Design review of an antibody Fv against a stress-response A/B barrel protein

The binder covers a surface of a bacterial stress-response A/B barrel domain-containing protein made up of both chain ends, a loop carrying acidic residues, and a lysine-bearing stretch that leads into a helix. All structures and binding verdicts here come from computation, and no experiment supports them.

Target: MINHGVVFTLKSDSVLSLEAFLTEALKLKKIDGLMDFQIVRETSPKNKFEFGLFMKFKNPKTYQYYNNHPDHVSFVQNIWIPNVEDFMEIDYEKIL

Starting Fv: VH: EVQLVQSGAEVKKPGASVKVSCKASGYTFTEDFFYWVRQAPGQGLEWIGEIFYSGRYKNFNEKFKSRATLTVDTSTSTAYLELSSLRSEDTAVYYCAREDDEDYWGQGTLVTVSS VL: DIQMTQSPSSLSASVGDRVTITCKASQNIFRSLAWFQQKPGKAPKGLIRSANELESGVPSRFSGSGSGTDFTLTISSLQPEDFATYYCQQDYGAQTTFGQGTKVEIK

Modelled complex:
Amino acid sequence: MINHGVVFTLKSDSVLSLEAFLTEALKLKKIDGLMDFQIVRETSPKNKFEFGLFMKFKNPKTYQYYNNHPDHVSFVQNIWIPNVEDFMEIDYEKIL
Amino acid sequence: EVQLVQSGAEVKKPGASVKVSCKASGYTFTEDFFYWVRQAPGQGLEWIGEIFYSGRYKNFNEKFKSRATLTVDTSTSTAYLELSSLRSEDTAVYYCAREDDEDYWGQGTLVTVSS
Amino acid sequence: DIQMTQSPSSLSASVGDRVTITCKASQNIFRSLAWFQQKPGKAPKGLIRSANELESGVPSRFSGSGSGTDFTLTISSLQPEDFATYYCQQDYGAQTTFGQGTKVEIK
Repeated sequence: MINHGVVFTLKSDSVLSLEAFLTEALKLKKIDGLMDFQIVRETSPKNKFEFGLFMKFKNPKTYQYYNNHPDHVSFVQNIWIPNVEDFMEIDYEKIL
Repeated sequence: EVQLVQSGAEVKKPGASVKVSCKASGYTFTEDFFYWVRQAPGQGLEWIGEIFYSGRYKNFNEKFKSRATLTVDTSTSTAYLELSSLRSEDTAVYYCAREDDEDYWGQGTLVTVSS
Repeated sequence: DIQMTQSPSSLSASVGDRVTITCKASQNIFRSLAWFQQKPGKAPKGLIRSANELESGVPSRFSGSGSGTDFTLTISSLQPEDFATYYCQQDYGAQTTFGQGTKVEIK
């Protein structure tokens, strides 16, 4: 099981509203192999990132399928890059 | 209660094909995989392949890739395994399984391949 | 492909015994390991996922440990209903693979 998370903040002058951005992000859920998709809001003042996308993949092959999927590529080029100011990714597994 | 119910036992001749069904009941699907595993008499478990419930993503054991077909009918919540060019060594119990929050297995389908 | 080697192939034990089964992966699979139980004539049943997470309804005498390449299934106090064959499975790689199985016989 591959856990993939990204935390991010939108540009102050982003072309899309928050609601429009999140609507586009939600479409990623339809890509086969993507499991437990969550769109989350940061609730602690200690972190500079405001939102997160979290998801799981059964194995590296399903993760690669997602990463190379035309819808994911289009989302990154047309939605993510123009509107996200900063982000941090983490791929992880549960150890306890 | 969620259940996986498989089609009945089959007897086939070498060179034929078989299609095993696996119907999910209890409620309709969430984002999950159907897995196919077989077990020859007295042998261990052998993974055949997997299909995502929407049916677009599939992955196969290379041993079966040229002969196995996996499909899903979402309207009936049914997964299918078709295995072509059957040989006597394909005689086995074929299981479907799905892993979600809980582990579910079909009852198994015995496929006997004999001349 | 990632090979999974179980030890022992079989064992006999008495009710109340502590039973340990090991599984070794040919390369790092992190914690992407599951344990299954199979009784004669029945479908396999999931016991443990992600190396140490018990499946729903599995008795607490079952436990899993390990990460990387070396994994262990432990039955702390063997019961008569634990007579079965046990399989480990990895699903980290592109090809899912099972160990060859360990048959547990009750004396």

Numbering is sequential along each chain. Binder residues are labelled VH or VL, and the starting Fv is the first running best.

The first candidate is VH Tyr35Glu/Glu50Lys with VL Thr96Tyr. VH Glu50 rests against target Lys58, VH Tyr35 grazes it, and VL Thr96 has no lasting contact. Against this target, the combination is predicted to be strongly unfavorable. No reliable pose emerges; putting a lysine beside target Lys58 may cause repulsion.

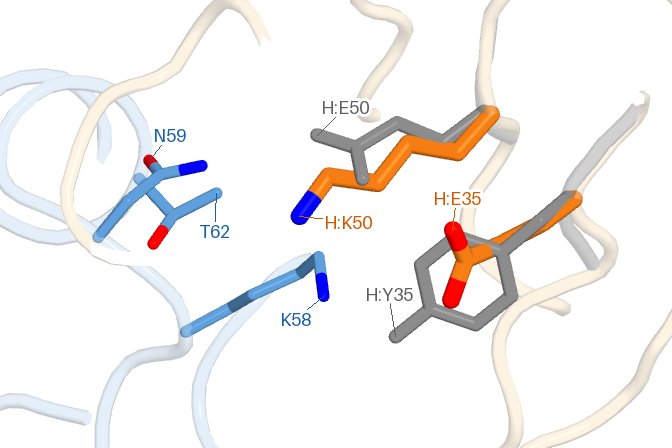
VH Glu50Lys/Tyr35Glu is overlaid on the earlier pose near target Lys58, Asn59 and Thr62, with old side chains gray, new ones orange and target residues blue. Each close-up shows one of several predicted models, with close polar atoms joined by dashes; the description keeps to bonds found in a majority of the models.

VL Phe30Ala/Asp91Ser replaces a ring lying against target Glu93 and an acid brushing target Lys58 and Asn59. Its predicted effect is unfavorable for binding. The placement becomes uncertain, perhaps because the smaller side chains give up both packing and a charge suited to lysine.

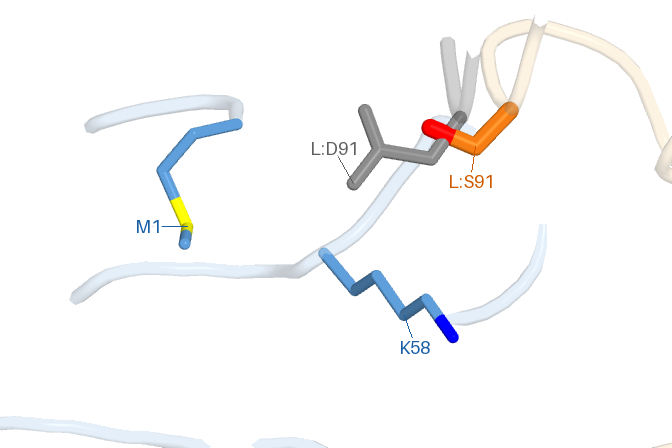
VL Asp91Ser is shown with target Met1 and Lys58.

VH Glu31Lys with VL Ser32His changes a glutamate hydrogen-bonded to the backbone of target Asp36 and a serine skimming target Met1. Bearing these substitutions, the binder is expected to bind about as strongly as before. VL His32 packs against target Asn59 and Glu93 and hydrogen-bonds to the latter, while VH Lys31 holds no contact. Gain and loss may cancel, and the starting Fv remains the running best.

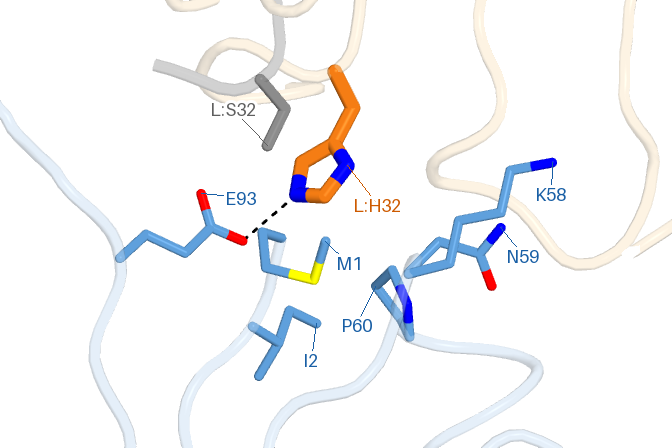
VL Ser32His is shown with target Met1, Asn59 and Glu93.

The next candidate combines VH Asp103Ile with VL Phe30Arg/Ser32His/Ala94Asp. VH Asp103 makes no stable contact, while VL Phe30, Ser32 and Ala94 meet target Glu93, Met1 (lightly) and Lys61, respectively. The computed binding verdict is favorable, and this becomes the running best. VL Arg30 stays against target Glu93, VL His32 hydrogen-bonds to that glutamate and packs against target Met1 and Ile2, and VL Asp94 gains a backbone-mediated hydrogen bond with target Lys61. VH Ile103 contacts nothing consistently. Better polar matching is a plausible cause, though no single substitution can be credited.

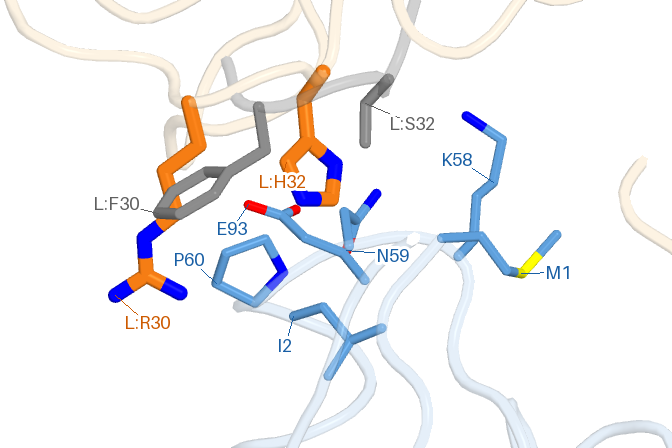
VL Ser32His/Phe30Arg is shown with target Met1, Ile2 and Glu93.

VH Tyr35Leu/Tyr57Leu removes two rings. VH Tyr35 now hydrogen-bonds to target Lys58, while VH Tyr57 lies against target Asp32, Thr62 and Tyr65 and forms a backbone hydrogen bond with Asp32. The pair has essentially no predicted effect and is not kept. VH Leu35 only grazes target Lys58 and several hydrogen bonds disappear, but VH Leu57 still covers target Asp32 and Tyr65. That hydrophobic cover may be enough.

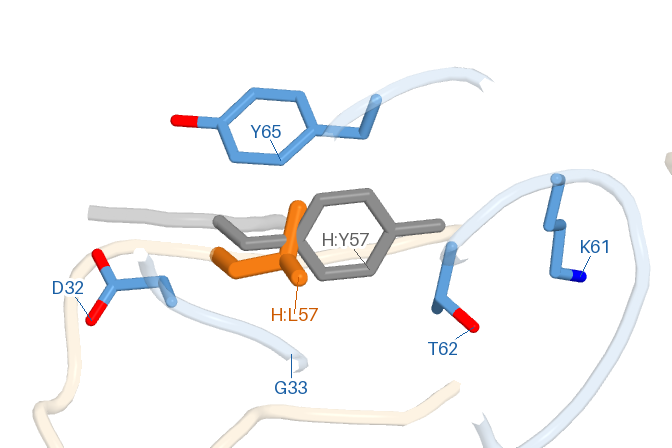
VH Tyr57Leu is shown with target Asp32, Thr62 and Tyr65.

In VH Phe33Met/Ser54Tyr/Tyr57Asp, the original Phe33 packs against target Met35, Lys58 and Thr62, while Ser54 and Tyr57 hydrogen-bond to target Asp32. The modelled effect on binding is very unfavorable. No dependable complex results. Likely liabilities include lost aromatic packing and a new acid next to target Asp32.

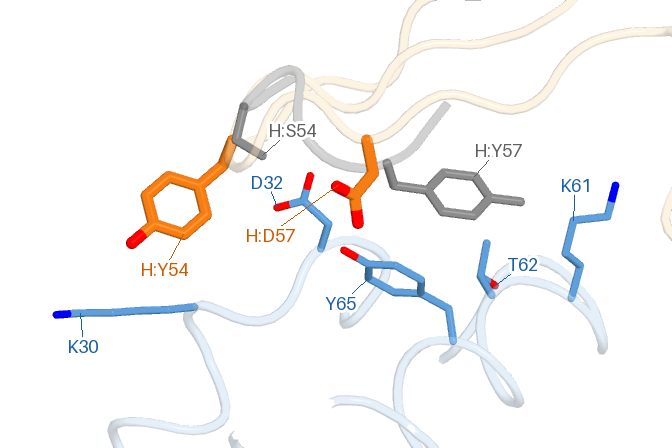
VH Tyr57Asp/Ser54Tyr is overlaid on the earlier pose near target Asp32, Thr62 and Tyr65.

VH Glu31Asp/Phe52Leu shortens an acid close to target Asp36 and replaces a ring covering target Asp32 and Gly33. With these substitutions, the binder is predicted to bind far less strongly. Its pose is unresolved. A flat ring may suit the exposed backbone around glycine better than leucine does, although the shorter acid could also matter.

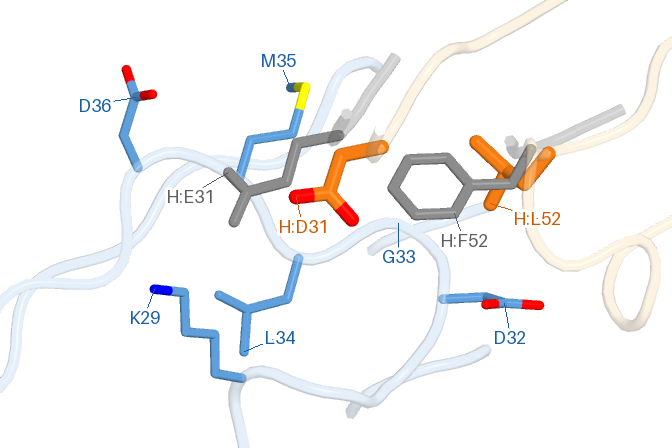
VH Phe52Leu/Glu31Asp is shown with target Asp32, Gly33 and Asp36.

VH Ser54Gly/Arg56Pro comes with VL Arg31Pro/Ser50Thr. VH Ser54 hydrogen-bonds to target Asp32, and VH Arg56 forms a salt bridge and backbone hydrogen bond there while also bonding to the target Lys30 backbone. VL Arg31 rests on target Ile95, and VL Ser50 brushes target Met1. Here the predicted verdict is unfavorable. VH Gly54 and VL Thr50 lose contact, VH Pro56 only skims target Asp32 and Tyr65, and VL Pro31 meets target Glu93. Neither glycine nor proline has a side-chain donor, and proline also lacks a backbone NH, which probably loosens the hold on target Asp32.

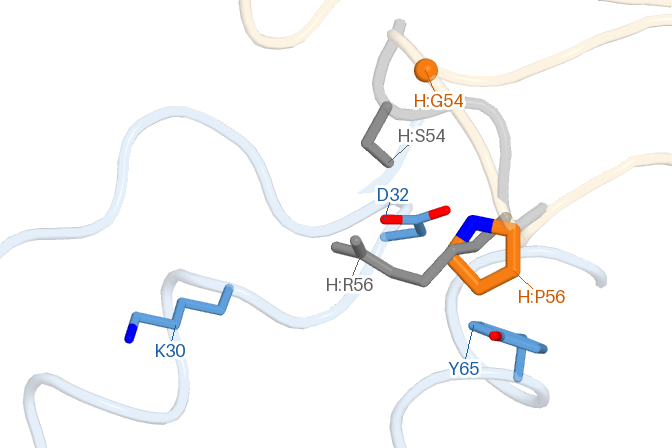
VH Arg56Pro/Ser54Gly is shown with target Lys30, Asp32 and Tyr65.

VH Ser54Asp/Tyr57Arg with VL His32Lys/Glu53Asp alters two partners of target Asp32, the histidine bonded to target Glu93, and a glutamate against target Lys94. For this target, the set is computed to be highly unfavorable. The binder finds no convincing placement. VH Asp54 could repel target Asp32, but the other substitutions may share the blame.

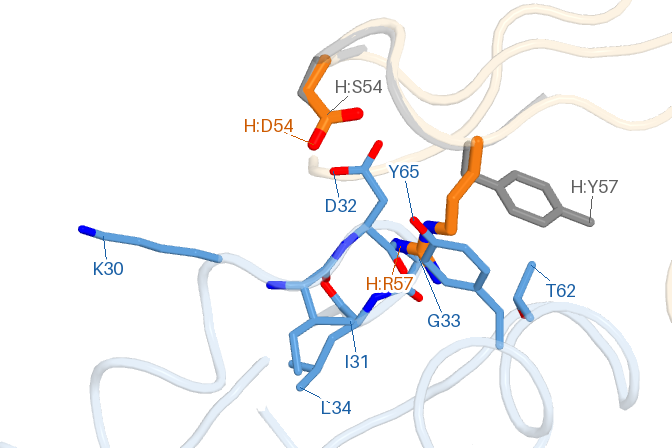
VH Tyr57Arg/Ser54Asp is overlaid on the earlier pose near target Asp32, Thr62 and Tyr65.

VH Tyr57Val with VL Arg30Gly/Arg31Gln/Tyr92Ala replaces side chains that lie against target Tyr65, Glu93, Ile95 and Pro60, in that order. The expected effect is severely unfavorable for binding. No pose can be trusted, plausibly because packing is stripped from both chains at once.

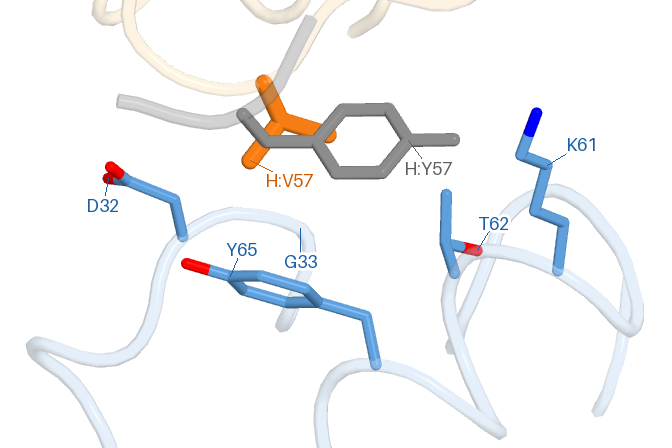
VH Tyr57Val is shown with target Asp32, Thr62 and Tyr65.

VH Tyr57Asp with VL Arg30Trp changes the ring spanning target Asp32, Thr62 and Tyr65, and the arginine beside target Glu93. Carrying this pair, the binder is predicted to bind much more weakly. The complex is again poorly defined. Both candidates with VH Asp57 fare badly, consistent with repulsion from target Asp32, although neither tests it alone.

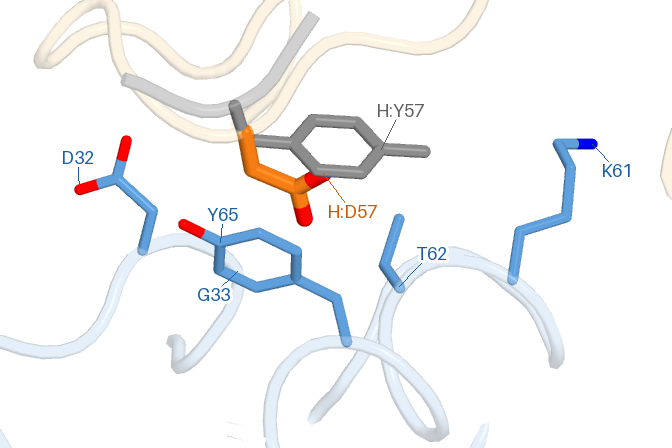
VH Tyr57Asp is shown with target Asp32, Thr62 and Tyr65.

VL Tyr92Asp/Asp94Asn replaces the ring against target Pro60 and the residue hydrogen-bonded to target Lys61. The modelled verdict on this pair is unfavorable. Both new residues make only glancing contact. VL Arg31 trades target Ile95 for a salt bridge with target Glu93, and VL His32 loses its hydrogen bond there. Aspartate is probably a poor substitute for an aromatic face against proline.

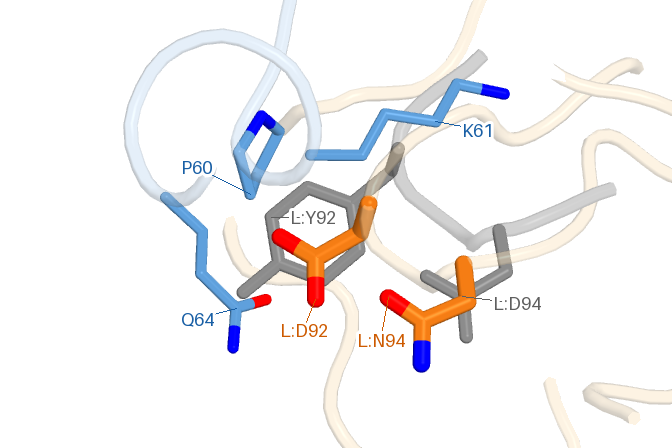
VL Asp94Asn/Tyr92Asp is shown with target Pro60, Lys61 and Gln64.

VH Arg56Lys with VL Asn52Phe/Thr96Asp changes the arginine bound to target Asp32 and Lys30, an asparagine brushing target Ile95 and Leu96, and a threonine with no regular partner. The prediction against the target is favorable, making this the running best. VL Phe52 packs against target Lys94, Ile95 and Leu96, and VL Asp96 forms a salt bridge with target Lys61. VH Lys56 keeps the packing and backbone hydrogen bond at target Asp32 but loses the salt bridge and the Lys30 bond, and VL His32 no longer bonds to target Glu93. The new hydrophobic cover and charge pair appear to outweigh these losses.

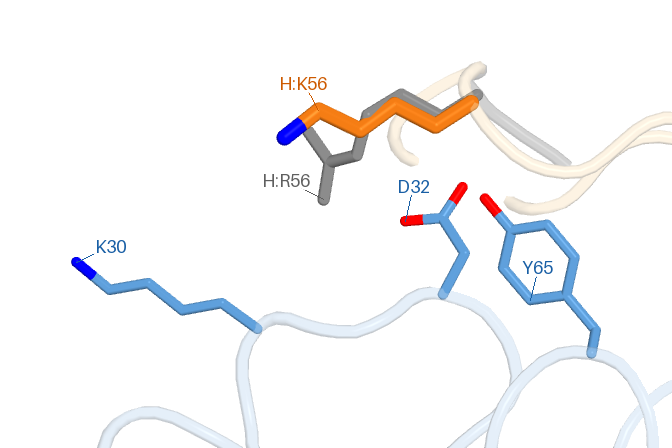
VH Arg56Lys is shown with target Lys30, Asp32 and Tyr65.

VH Phe33His with VL Phe52Trp/Gly93Leu alters the ring against target Met35, Lys58 and Thr62, the ring on the target's C-terminal tail, and a glycine grazing target Lys61. The computed effect is strongly unfavorable for binding. VH His33, VL Trp52 and VL Leu93 only skim target Lys58, Ile95 and Lys61, respectively, and VH Glu50 loses a salt bridge to target Lys58. Aromaticity alone seems insufficient: histidine may be too polar and tryptophan too bulky.

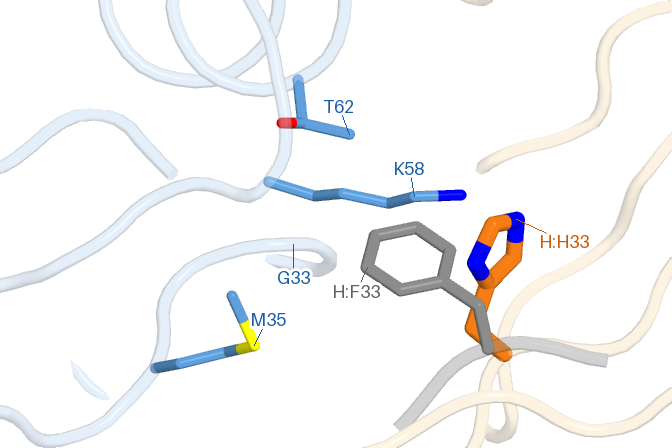
VH Phe33His is shown with target Met35, Lys58 and Thr62.

Next comes VH Glu31Phe/Asn59Gln with VL His32Leu/Tyr92His. VH Glu31 packs against target Met35 and bonds to the Asp36 backbone, VH Asn59 brushes target Lys61, and VL His32 and Tyr92 meet target Ile2 and Pro60. So substituted, the binder is expected to bind less strongly. VH Phe31 moves to target Lys29, VH Gln59 remains marginal, and VL Leu32 and His92 both lie against target Pro60. Losing the contacts with target Met35, Asp36 and Ile2 may explain the decline.

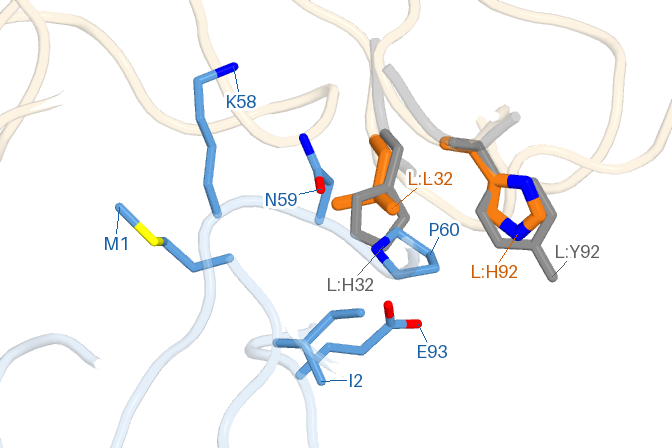
VL His32Leu/Tyr92His is shown with target Ile2, Pro60 and Glu93.

VH Glu31Met with VL Arg30Asn replaces the same glutamate at target Met35 and Asp36, and an arginine now just grazing target Glu93. For this pair, the predicted binding verdict is unfavorable. VH Met31 brushes target Lys29, Leu34 and Met35, VL Asn30 loses contact, and VL Arg31 gives up a hydrogen bond to the target Ile95 backbone. The glutamate's hydrogen bond may be worth its nearness to another acid, though the earlier neutral candidate with VH Lys31 suggests that its loss can be offset.

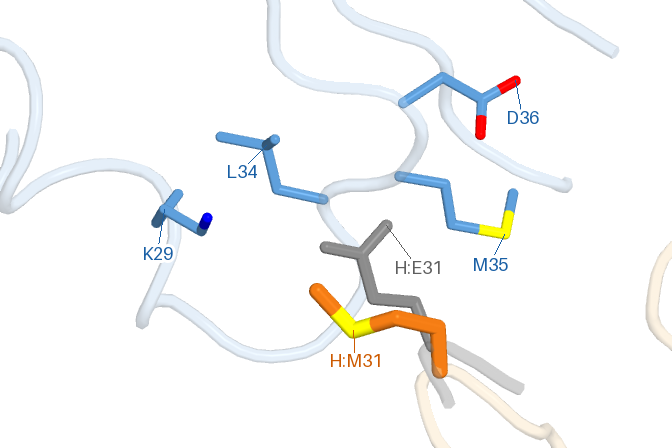
VH Glu31Met is shown with target Lys29, Met35 and Asp36.

VH Asp100Gly with VL Arg31Ser removes an acid skimming target Met1 and an arginine that packs against target Ile95 and bonds to its backbone. The pairing with the target is predicted to be favorable, and it becomes the running best. Neither new residue holds a contact, so direct interactions do not explain the gain. However, VL His32 regains its hydrogen bond to target Glu93 and VL Asp91 bonds to target Asn59, suggesting that smaller side chains let their neighbors settle.

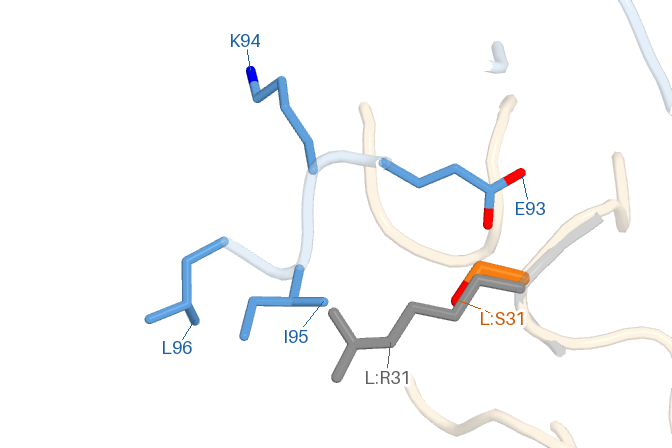
VL Arg31Ser is shown with target Glu93, Lys94, Ile95 and Leu96.

This last candidate is the best overall, with a confidently modelled interface and much better predicted binding than the starting Fv. It carries VH Arg56Lys/Asp100Gly/Asp103Ile and VL Phe30Arg/Arg31Ser/Ser32His/Asn52Phe/Ala94Asp/Thr96Asp.

Final Fv: VH: EVQLVQSGAEVKKPGASVKVSCKASGYTFTEDFFYWVRQAPGQGLEWIGEIFYSGKYKNFNEKFKSRATLTVDTSTSTAYLELSSLRSEDTAVYYCAREGDEIYWGQGTLVTVSS VL: DIQMTQSPSSLSASVGDRVTITCKASQNIRSHLAWFQQKPGKAPKGLIRSAFELESGVPSRFSGSGSGTDFTLTISSLQPEDFATYYCQQDYGDQDTFGQGTKVEIK

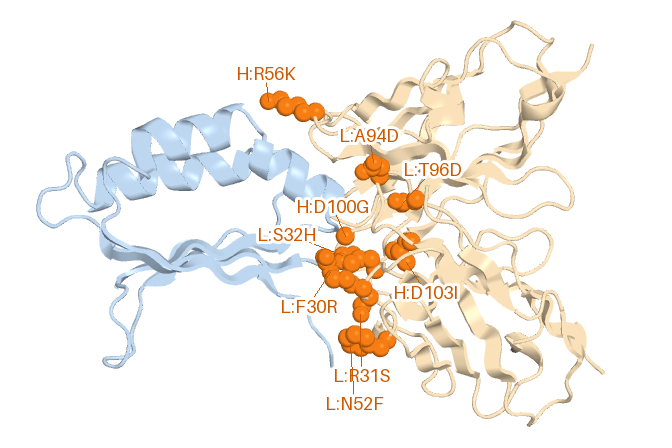
The final complex shows the target in pale blue, the binder in pale orange, and side chains that differ from the start as orange spheres.

The predictions favor charge matching combined with close hydrophobic packing, with the caution that every candidate changes several positions. Target Lys58 and Lys61 suit acids at VH 50, VH 99 and VL 96, and target Lys94 pairs with VL Glu53. Target Glu93 suits VL Arg30 and His32, while target Asn59 hydrogen-bonds with VL Asp91. Target Asp32 favors hydrogen-bonding partners, such as VH Ser54 and a lysine or arginine at VH 56, and the target Asp36 backbone engages VH Glu31.

For packing, the models favor phenylalanine at VH 33 against target Met35, Lys58 and Thr62, at VH 52 over target Gly33, and at VL 52 on the target's tail. Tyrosine suits VL 92 against target Pro60 and VH 57 against target Tyr65, where leucine also appears tolerated. VL 31 and VH 100 can be small. The predictions argue against new acids beside target Asp32, a positive charge facing target Lys58, proline at VH 56, and polar or oversized replacements for the packing rings.